# Editing a minibinder against holo-[acyl-carrier-protein] synthase

The surface covered by this binder was a stretch of β-strands on holo-[acyl-carrier-protein] synthase from Buchnera aphidicola subsp. Cinara cedri. It presented isoleucines and aromatic rings alongside small polar side chains and charged groups. The binder, 63 residues long, faced it with a helix, strands and a loop.

Target sequence: MAIIGIGIDVINIFRFKKLIINYGIKIPKKILSKKELIEYSYTHKKEKFLAIRFSIKEAIAKAIGISIFKNNFLNNCEIFYNKKKKIQLTTLGYIKKIFKKSQVKKIFLSVTDSNKHTYAIAILEK

Starting binder: MKLILRIAFEAEGRDYEIVVIKRATEETRDESINEVLKEAARQLAAVPGEVDNPQASLETVLD

Folding the sequences together gives this model.
């Protein structure tokens, strides 16, 4: 068992509030998977929802060593919470192929937030 | 085994490091990694001010 990488990201939540005001639905469409977009439509604190998803996806991208701006990473790195309310990742499309090629076997994720920031950490293991 | 997570970062122009250490067995390893990540995130959120340039490493020390 070997660590592929570890990634960490810190994001200011208010940044997303400004982005939503200025650009509307274009922002979640760039960041979220199709399933996440459905969930977003029902969410009250939209800026926090986006900040959490963006920060954990950025941490995952850092851990695997790829750019979030390539291969539709953000849209194909789908975040959900299982029945035990633990944060999980499903990879889609080309990102699924990248994870398979890198032999990712285990994924450890943590995200938390304060009034101002989200803090995300990801570990990938083969 | 001993799991050691280190996070180096900058805050208010100074360098800091968070270190989270937890003993684990082969059976509890995965749960212990999750607990270490959760504790590290909690400690980061308690840092006053903005956290910049965070870098993280995880080491496993066998007994």
């Amino acid at each position: 068992m070997a660590i592929i990488g570890i990634g960490i990201d810190v994001i200011n939540i208010f940044r997303f509030k400004k982005l939503i005001i200025n650009y509307g639905i274009k922002i979640p469409k760039k960041i979220l998977s199709k399933k996440e977009l459905i969930e977003y439509s029902y969410t009250h604190k939209k800026e926090k929802f986006l900040a959490i998803r963006f920060s954990i996806k950025e941490a995952i991208a850092k851990a695997i060593g790829i750019s979030i701006f390539k291969n539709n990473f953000l849209n194909n790195c789908e975040i959900f919470y299982n029945k035990k309310k633990k944060i999980q990742l499903t990879t889609l499309g080309y990102i699924k192929k990248i994870f398979k090629k890198s032999q990712v076997k285990k994924i450890f994720l943590s995200v938390t937030d304060s009034n101002k920031h989200t803090y995300a950490i990801a570990i990938l293991e083969k | 085994m001993k799991l050691i997570l280190r996070i180096a970062f900058e805050a208010e122009g100074r360098d800091y490091e968070i270190v989270v250490i937890k003993r684990a067995t082969e059976e509890t390893r995965d749960e212990s990694i999750n607990e270490v990540l959760k504790e590290a995130a909690r400690q980061l959120a308690a840092v006053p001010g903005e956290v910049d340039n965070p870098q993280a490493s995880l080491e496993t020390v066998l007994d």

All structures and binding outcomes described here were computed, and none was measured experimentally. Each step made one edit to the template, meaning the best design so far, and an edit was carried forward only if it ranked better.

## Step 1: Leu37Tyr

Leu37Tyr, in the binder's helix, made predicted binding much weaker. Leucine had rested against target Phe108, Leu109, Ile121 and Ile123. Tyrosine reached target Ser110 and hydrogen-bonded to the backbone of Leu109, but lost Ile123. The new bond probably could not compensate for placing a rigid, polar-tipped ring where a branched aliphatic side chain had fitted.

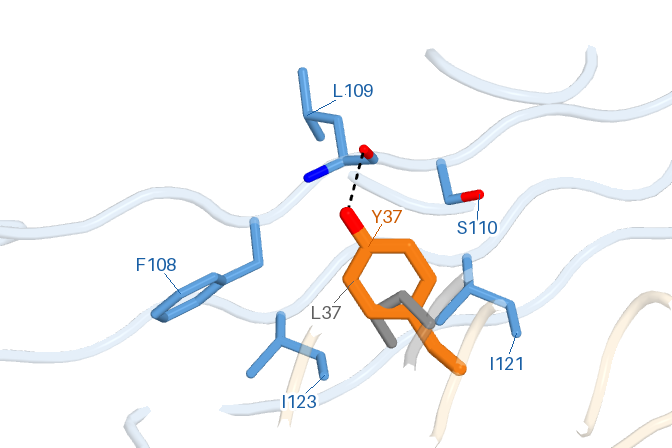
Leu37Tyr, with the old side chain in gray, the new one in orange, and target Phe108, Leu109, Ser110, Ile121 and Ile123 in blue. These views use one predicted model apiece and draw its polar contacts as dashes; the text goes by what most predictions agree on, which may be fewer bonds.

## Step 2: Leu44Trp

Farther along the helix, Leu44Trp left the ranking about the same. Tryptophan kept leucine's contacts with target Ile8 and Tyr119 and added Val10 and Ile121, while binder Ile7 lost its contact with target Ile8. The gains and the loss may have cancelled, and leucine stayed.

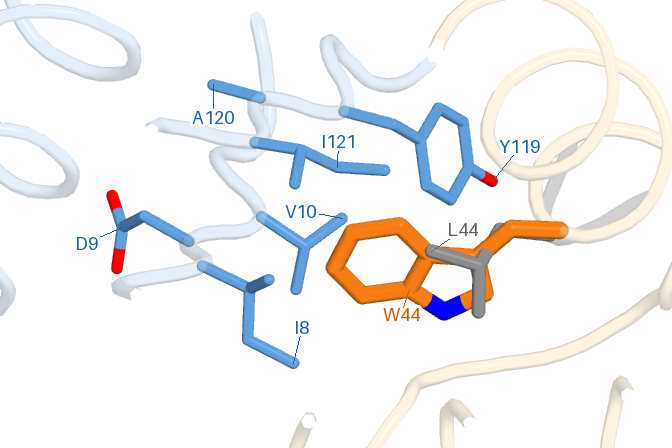
Leu44Trp beside target Ile8, Val10, Tyr119 and Ile121.

## Step 3: Ser57Glu

The predicted effect of Ser57Glu, in the binder's third strand, was neutral. Serine and glutamate both only grazed target Ile6, so the added length and charge apparently found nothing useful to engage.

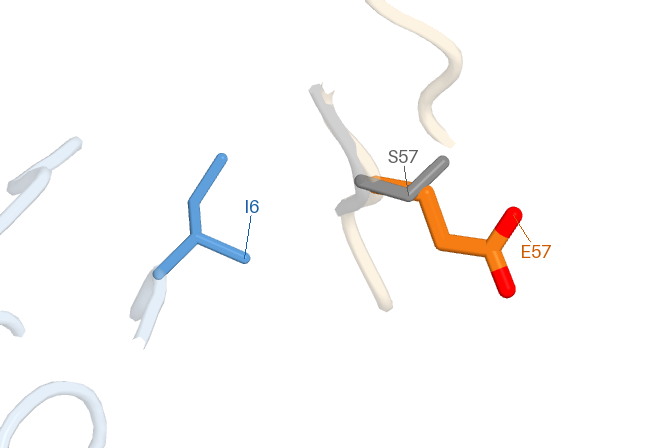
Ser57Glu near target Ile6.

## Step 4: Pro54Val

Pro54Val, in a binder loop, ranked worse. Both residues lay against target Ile8, so the contacts did not explain the drop. Proline restricts backbone rotation, and it may have held the loop in a shape suited to this surface.

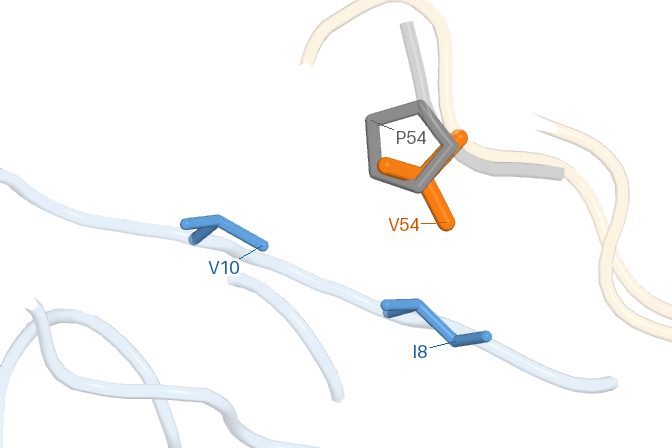
Pro54Val with target Ile8 and Val10.

## Step 5: Ala45Ile

The calculation disfavored Ala45Ile in the helix. Isoleucine retained alanine's contact with target Tyr119 and reached Ser114, but binder Leu37 came away from target Leu109. A bulkier, β-branched residue may have changed how the helix sat on the strands.

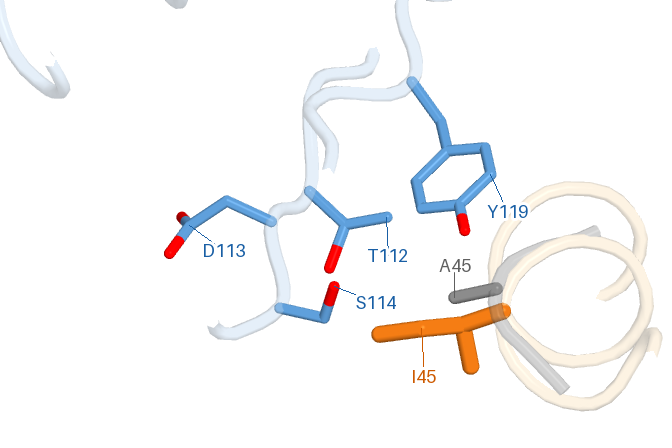
Ala45Ile among target Thr112, Asp113, Ser114 and Tyr119.

## Step 6: Leu58Phe

With Leu58Phe in the third strand, predicted binding became much stronger. Leucine had only skimmed target Ile3, Ile6 and Ile123, whereas phenylalanine settled against Ile3 and Ile123. Its broad ring probably covered hydrophobic surface that leucine could not bury. The Phe58 design became the template.

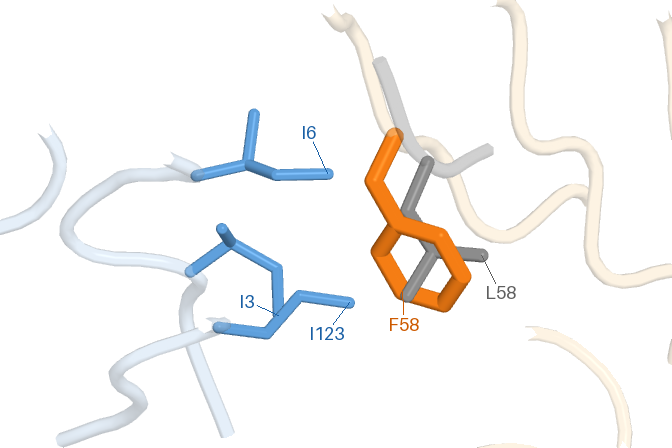
Leu58Phe facing target Ile3, Ile6 and Ile123.

## Step 7: Leu37Tyr

Leu37Tyr, now made alongside Phe58, ranked far worse. In the template, this helix leucine touched target Phe108, Leu109, Ser110, Ile121 and Ile123. The tyrosine variant could not be placed reliably on the target, leaving no new contacts to interpret, but the outcome agreed with step 1.

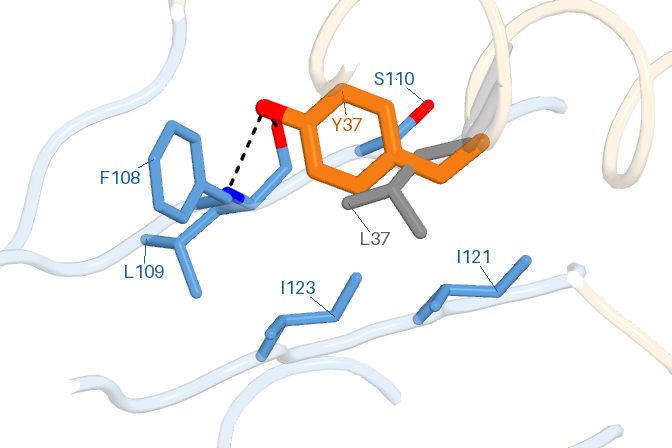
Leu37Tyr with target Phe108, Leu109, Ser110, Ile121 and Ile123.

## Step 8: Leu5Lys

Leu5Lys, in the binder's first strand, had a large negative predicted effect. Leucine had brushed target Ile6, and lysine brushed Ile6 and Ile121. Elsewhere, binder Leu37, Ala41 and Val51 lost their respective contacts with target Ile121, Thr112 and Val10. A charge is costly to bury, and accommodating it may have disturbed the surrounding hydrophobic packing.

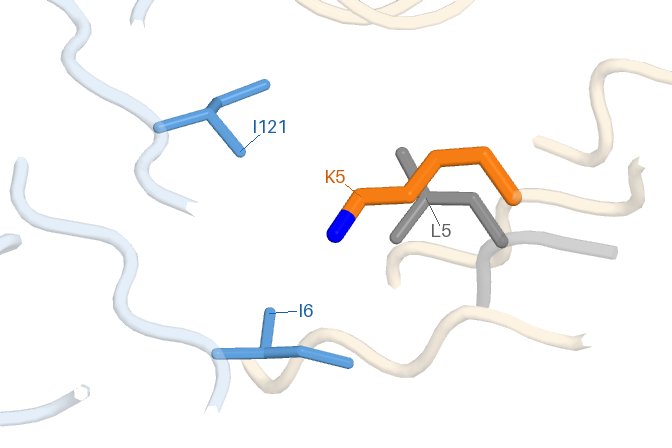
Leu5Lys near target Ile6 and Ile121.

## Step 9: Glu12Asp

Glu12Asp made no appreciable difference to predicted binding. Neither residue in this binder loop had a lasting contact with the target, so shortening the side chain while keeping its charge presumably left the interface undisturbed.

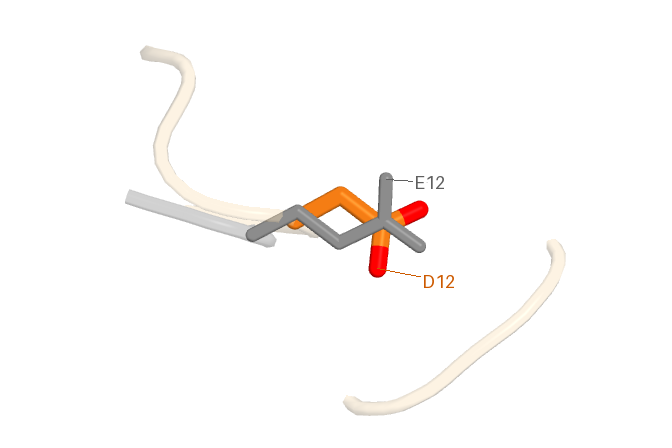
Glu12Asp, with no target residue close enough to be drawn.

## Step 10: Ala45Pro

Ala45Pro was strongly disfavored by the calculation. Proline kept the contact with target Tyr119 and added Thr112, and binder Glu50 gained a hydrogen bond to target His117. Those gains did not account for the result. Proline lacks the backbone NH used in helical hydrogen bonding, so a distorted helix was a plausible cause. As in step 5, small, helix-friendly alanine fared better.

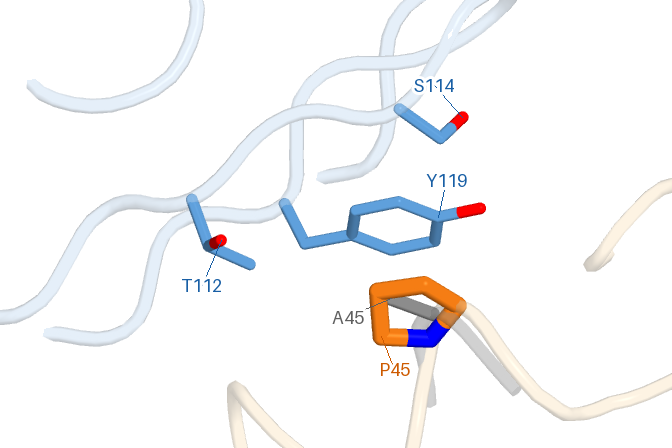
Ala45Pro beside target Thr112, Ser114 and Tyr119.

## Step 11: Ile7Val

Ile7Val, in the first strand, ranked about level with the template. Valine maintained the contact with target Ile8, suggesting that the shorter branched side chain was sufficient. With no gain, isoleucine was retained.

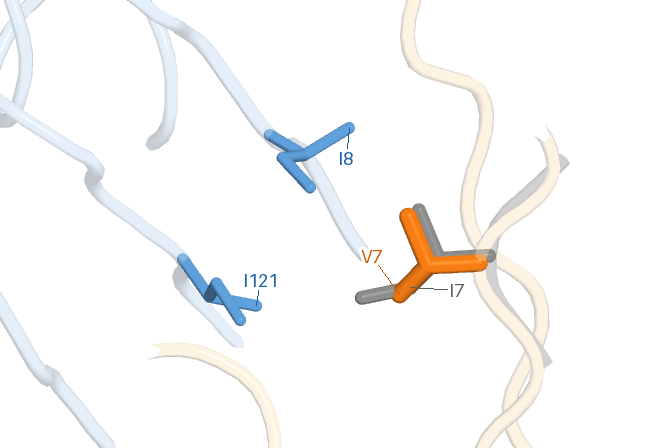
Ile7Val with target Ile8 and Ile121.

## Step 12: Asp30Leu

Predicted binding was much weaker after Asp30Leu in the helix. Leucine still lay against target Lys106 and Phe108, but aspartate's salt bridge to Lys106 was gone. Removing the like-charge approach to target Glu125 did not rescue the design, nor did new hydrogen bonds from binder Glu50 to target Asn12 and His117. The acid probably mattered as a partner for Lys106, which also sat near the binder's positive Arg29.

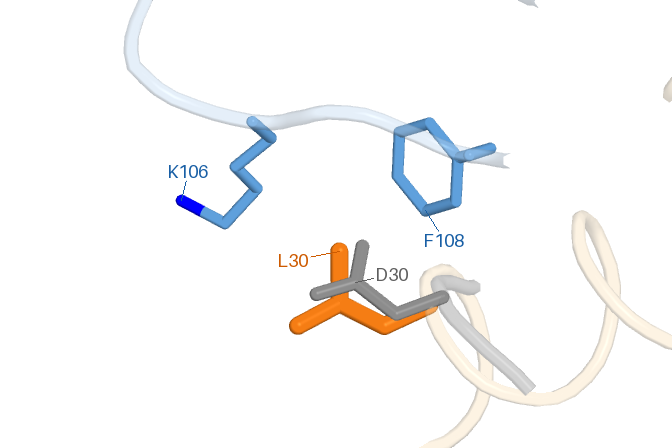
Asp30Leu against target Lys106 and Phe108.

## Step 13: Phe58Tyr

The calculation had no clear preference for Phe58Tyr over the template. Either ring on the third strand contacted target Ile3 and Ile123, which suggested that the aromatic surface mattered and the hydroxyl was tolerated. Binder Asp30 was no longer close to the like charge of target Glu125, without evident benefit. Phe58 stayed.

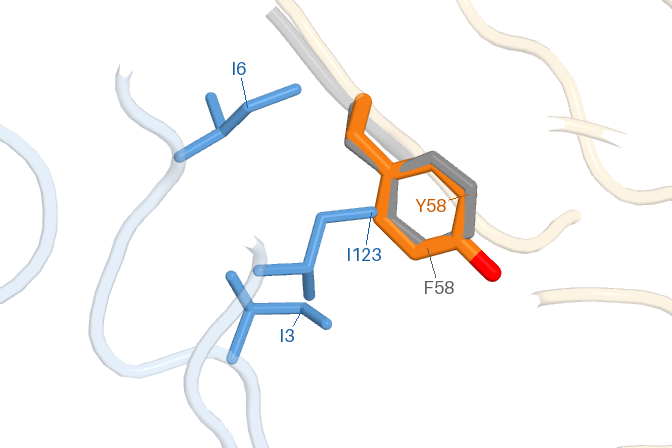
Phe58Tyr facing target Ile3, Ile6 and Ile123.

## Step 14: Glu50Asp

Glu50Asp, in a binder loop, left predicted binding essentially unchanged. Glutamate had formed a salt bridge with target Arg15 and leaned on His117, while aspartate hydrogen-bonded to His117 instead. One polar arrangement seemed about as useful as the other.

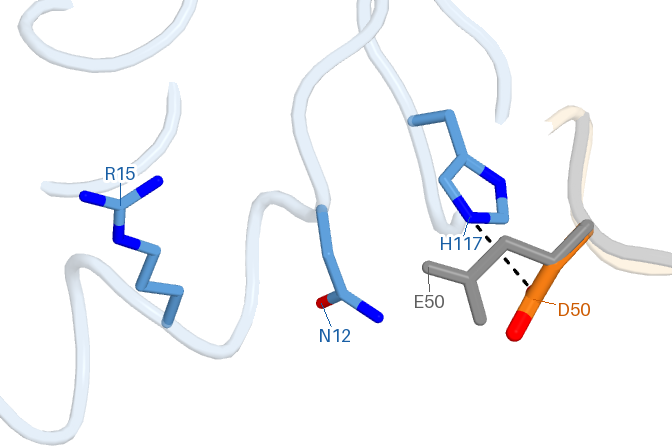
Glu50Asp near target Asn12, Arg15 and His117.

## Step 15: Ala41Leu

Ala41Leu, in the helix, ranked better. Alanine had contacted only target Thr112, whereas leucine spread across Ser110, Val111, Thr112, Tyr119, Ala120 and Ile121, probably filling space that a methyl group left open.

Binder Leu5 also gained packing against target Ile121, and binder Glu50 a hydrogen bond to target His117, although binder Leu37 and Val51 lost target Leu109 and Val10, respectively. Leu41 joined Phe58 in the template.

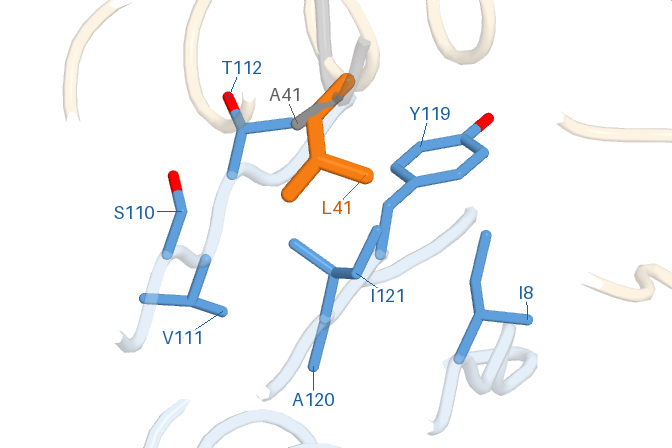
Ala41Leu among target Ser110, Val111, Thr112, Tyr119, Ala120 and Ile121.

## Step 16: Leu37His

The predicted effect of Leu37His was strongly negative. Histidine kept this helix position's contacts with target Ile121 and Ile123 and hydrogen-bonded to Ser110, but lost Phe108. Binder Leu5 and Phe58 both picked up target Ile6. As with tyrosine, a ring bearing polar atoms appeared to suit this hydrophobic patch poorly, even when it found a bonding partner.

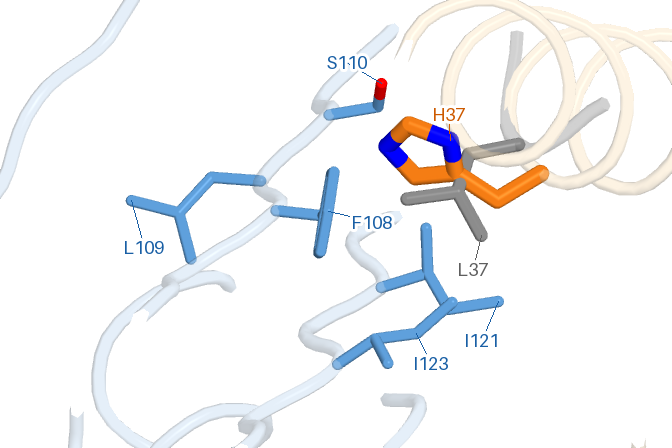
Leu37His with target Phe108, Ser110, Ile121 and Ile123.

## Step 17: Glu50Asp

Glu50Asp, repeated on the Leu41 template, again ranked about the same. This time both acids hydrogen-bonded from the loop to target His117, so side-chain length seemed unimportant. Glutamate remained.

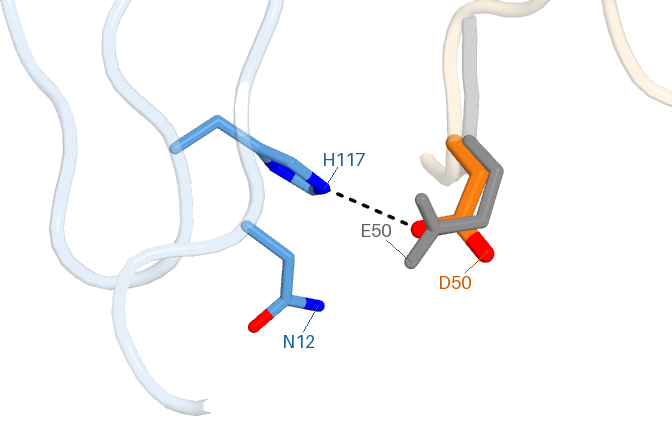
Glu50Asp beside target Asn12 and His117.

## Step 18: Leu41His

Leu41His weakened predicted binding greatly. From the helix, histidine touched the same target residues as leucine and hydrogen-bonded to the side chain and backbone of Ser110. Binder Asn34 gained a hydrogen bond to target Lys86 and binder Phe58 reached target Ile6, while binder Leu5 and Ala45 lost target Ile121 and Tyr119, respectively. Burying a flat, polar ring probably cost more in lost hydration and fit than the bonds returned.

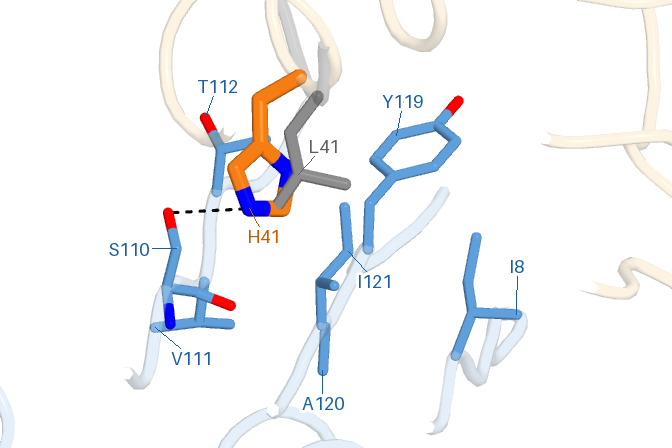
Leu41His among target Ser110, Val111, Thr112, Tyr119, Ala120 and Ile121.

## Step 19: Asn34Asp

Asn34Asp, in the helix, was neither favored nor disfavored by the calculation. Asparagine had made only glancing contact with target Lys86 and Phe108, and aspartate formed a salt bridge with Lys86. Competition from water may have limited the value of that pair, and the edit was not kept.

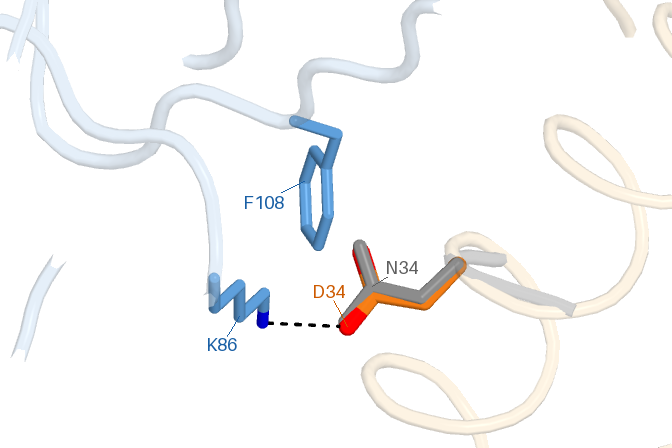
Asn34Asp near target Lys86 and Phe108.

## The design with Ala41Leu and Leu58Phe

The best design overall carried Ala41Leu and Leu58Phe. It ranked far better than the starting binder, and its interface was predicted with confidence.

Final binder: MKLILRIAFEAEGRDYEIVVIKRATEETRDESINEVLKEALRQLAAVPGEVDNPQASFETVLD

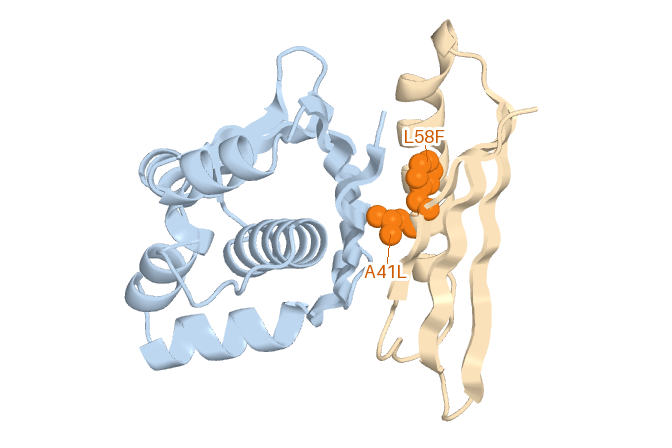
The whole final complex, with the target in pale blue, the binder in pale orange and the side chains changed by Ala41Leu and Leu58Phe as orange spheres.

## What this target wanted from a binder

The predictions favored well-fitted hydrophobic side chains over the target's strands. On the binder's helix, that meant leucine at 37 against target Phe108, Ile121 and Ile123, and leucine at 41 around target Thr112, Tyr119 and Ile121. At binder position 58, it meant phenylalanine or tyrosine over target Ile3 and Ile123.

Around these, the calculation preferred binder Asp30 paired with target Lys106, a small alanine at binder position 45 against target Tyr119, and the binder's Leu5 and Pro54. Binder positions 7, 12, 34, 44, 50 and 57 tolerated the replacements tried without benefiting from them.

The changes to avoid in the binder, according to the predictions, were polar rings at 37 or 41, lysine at 5, isoleucine or proline at 45, valine at 54 and loss of the acid at 30. Extra hydrogen bonds did not make up for putting polar side chains into the hydrophobic center of the interface.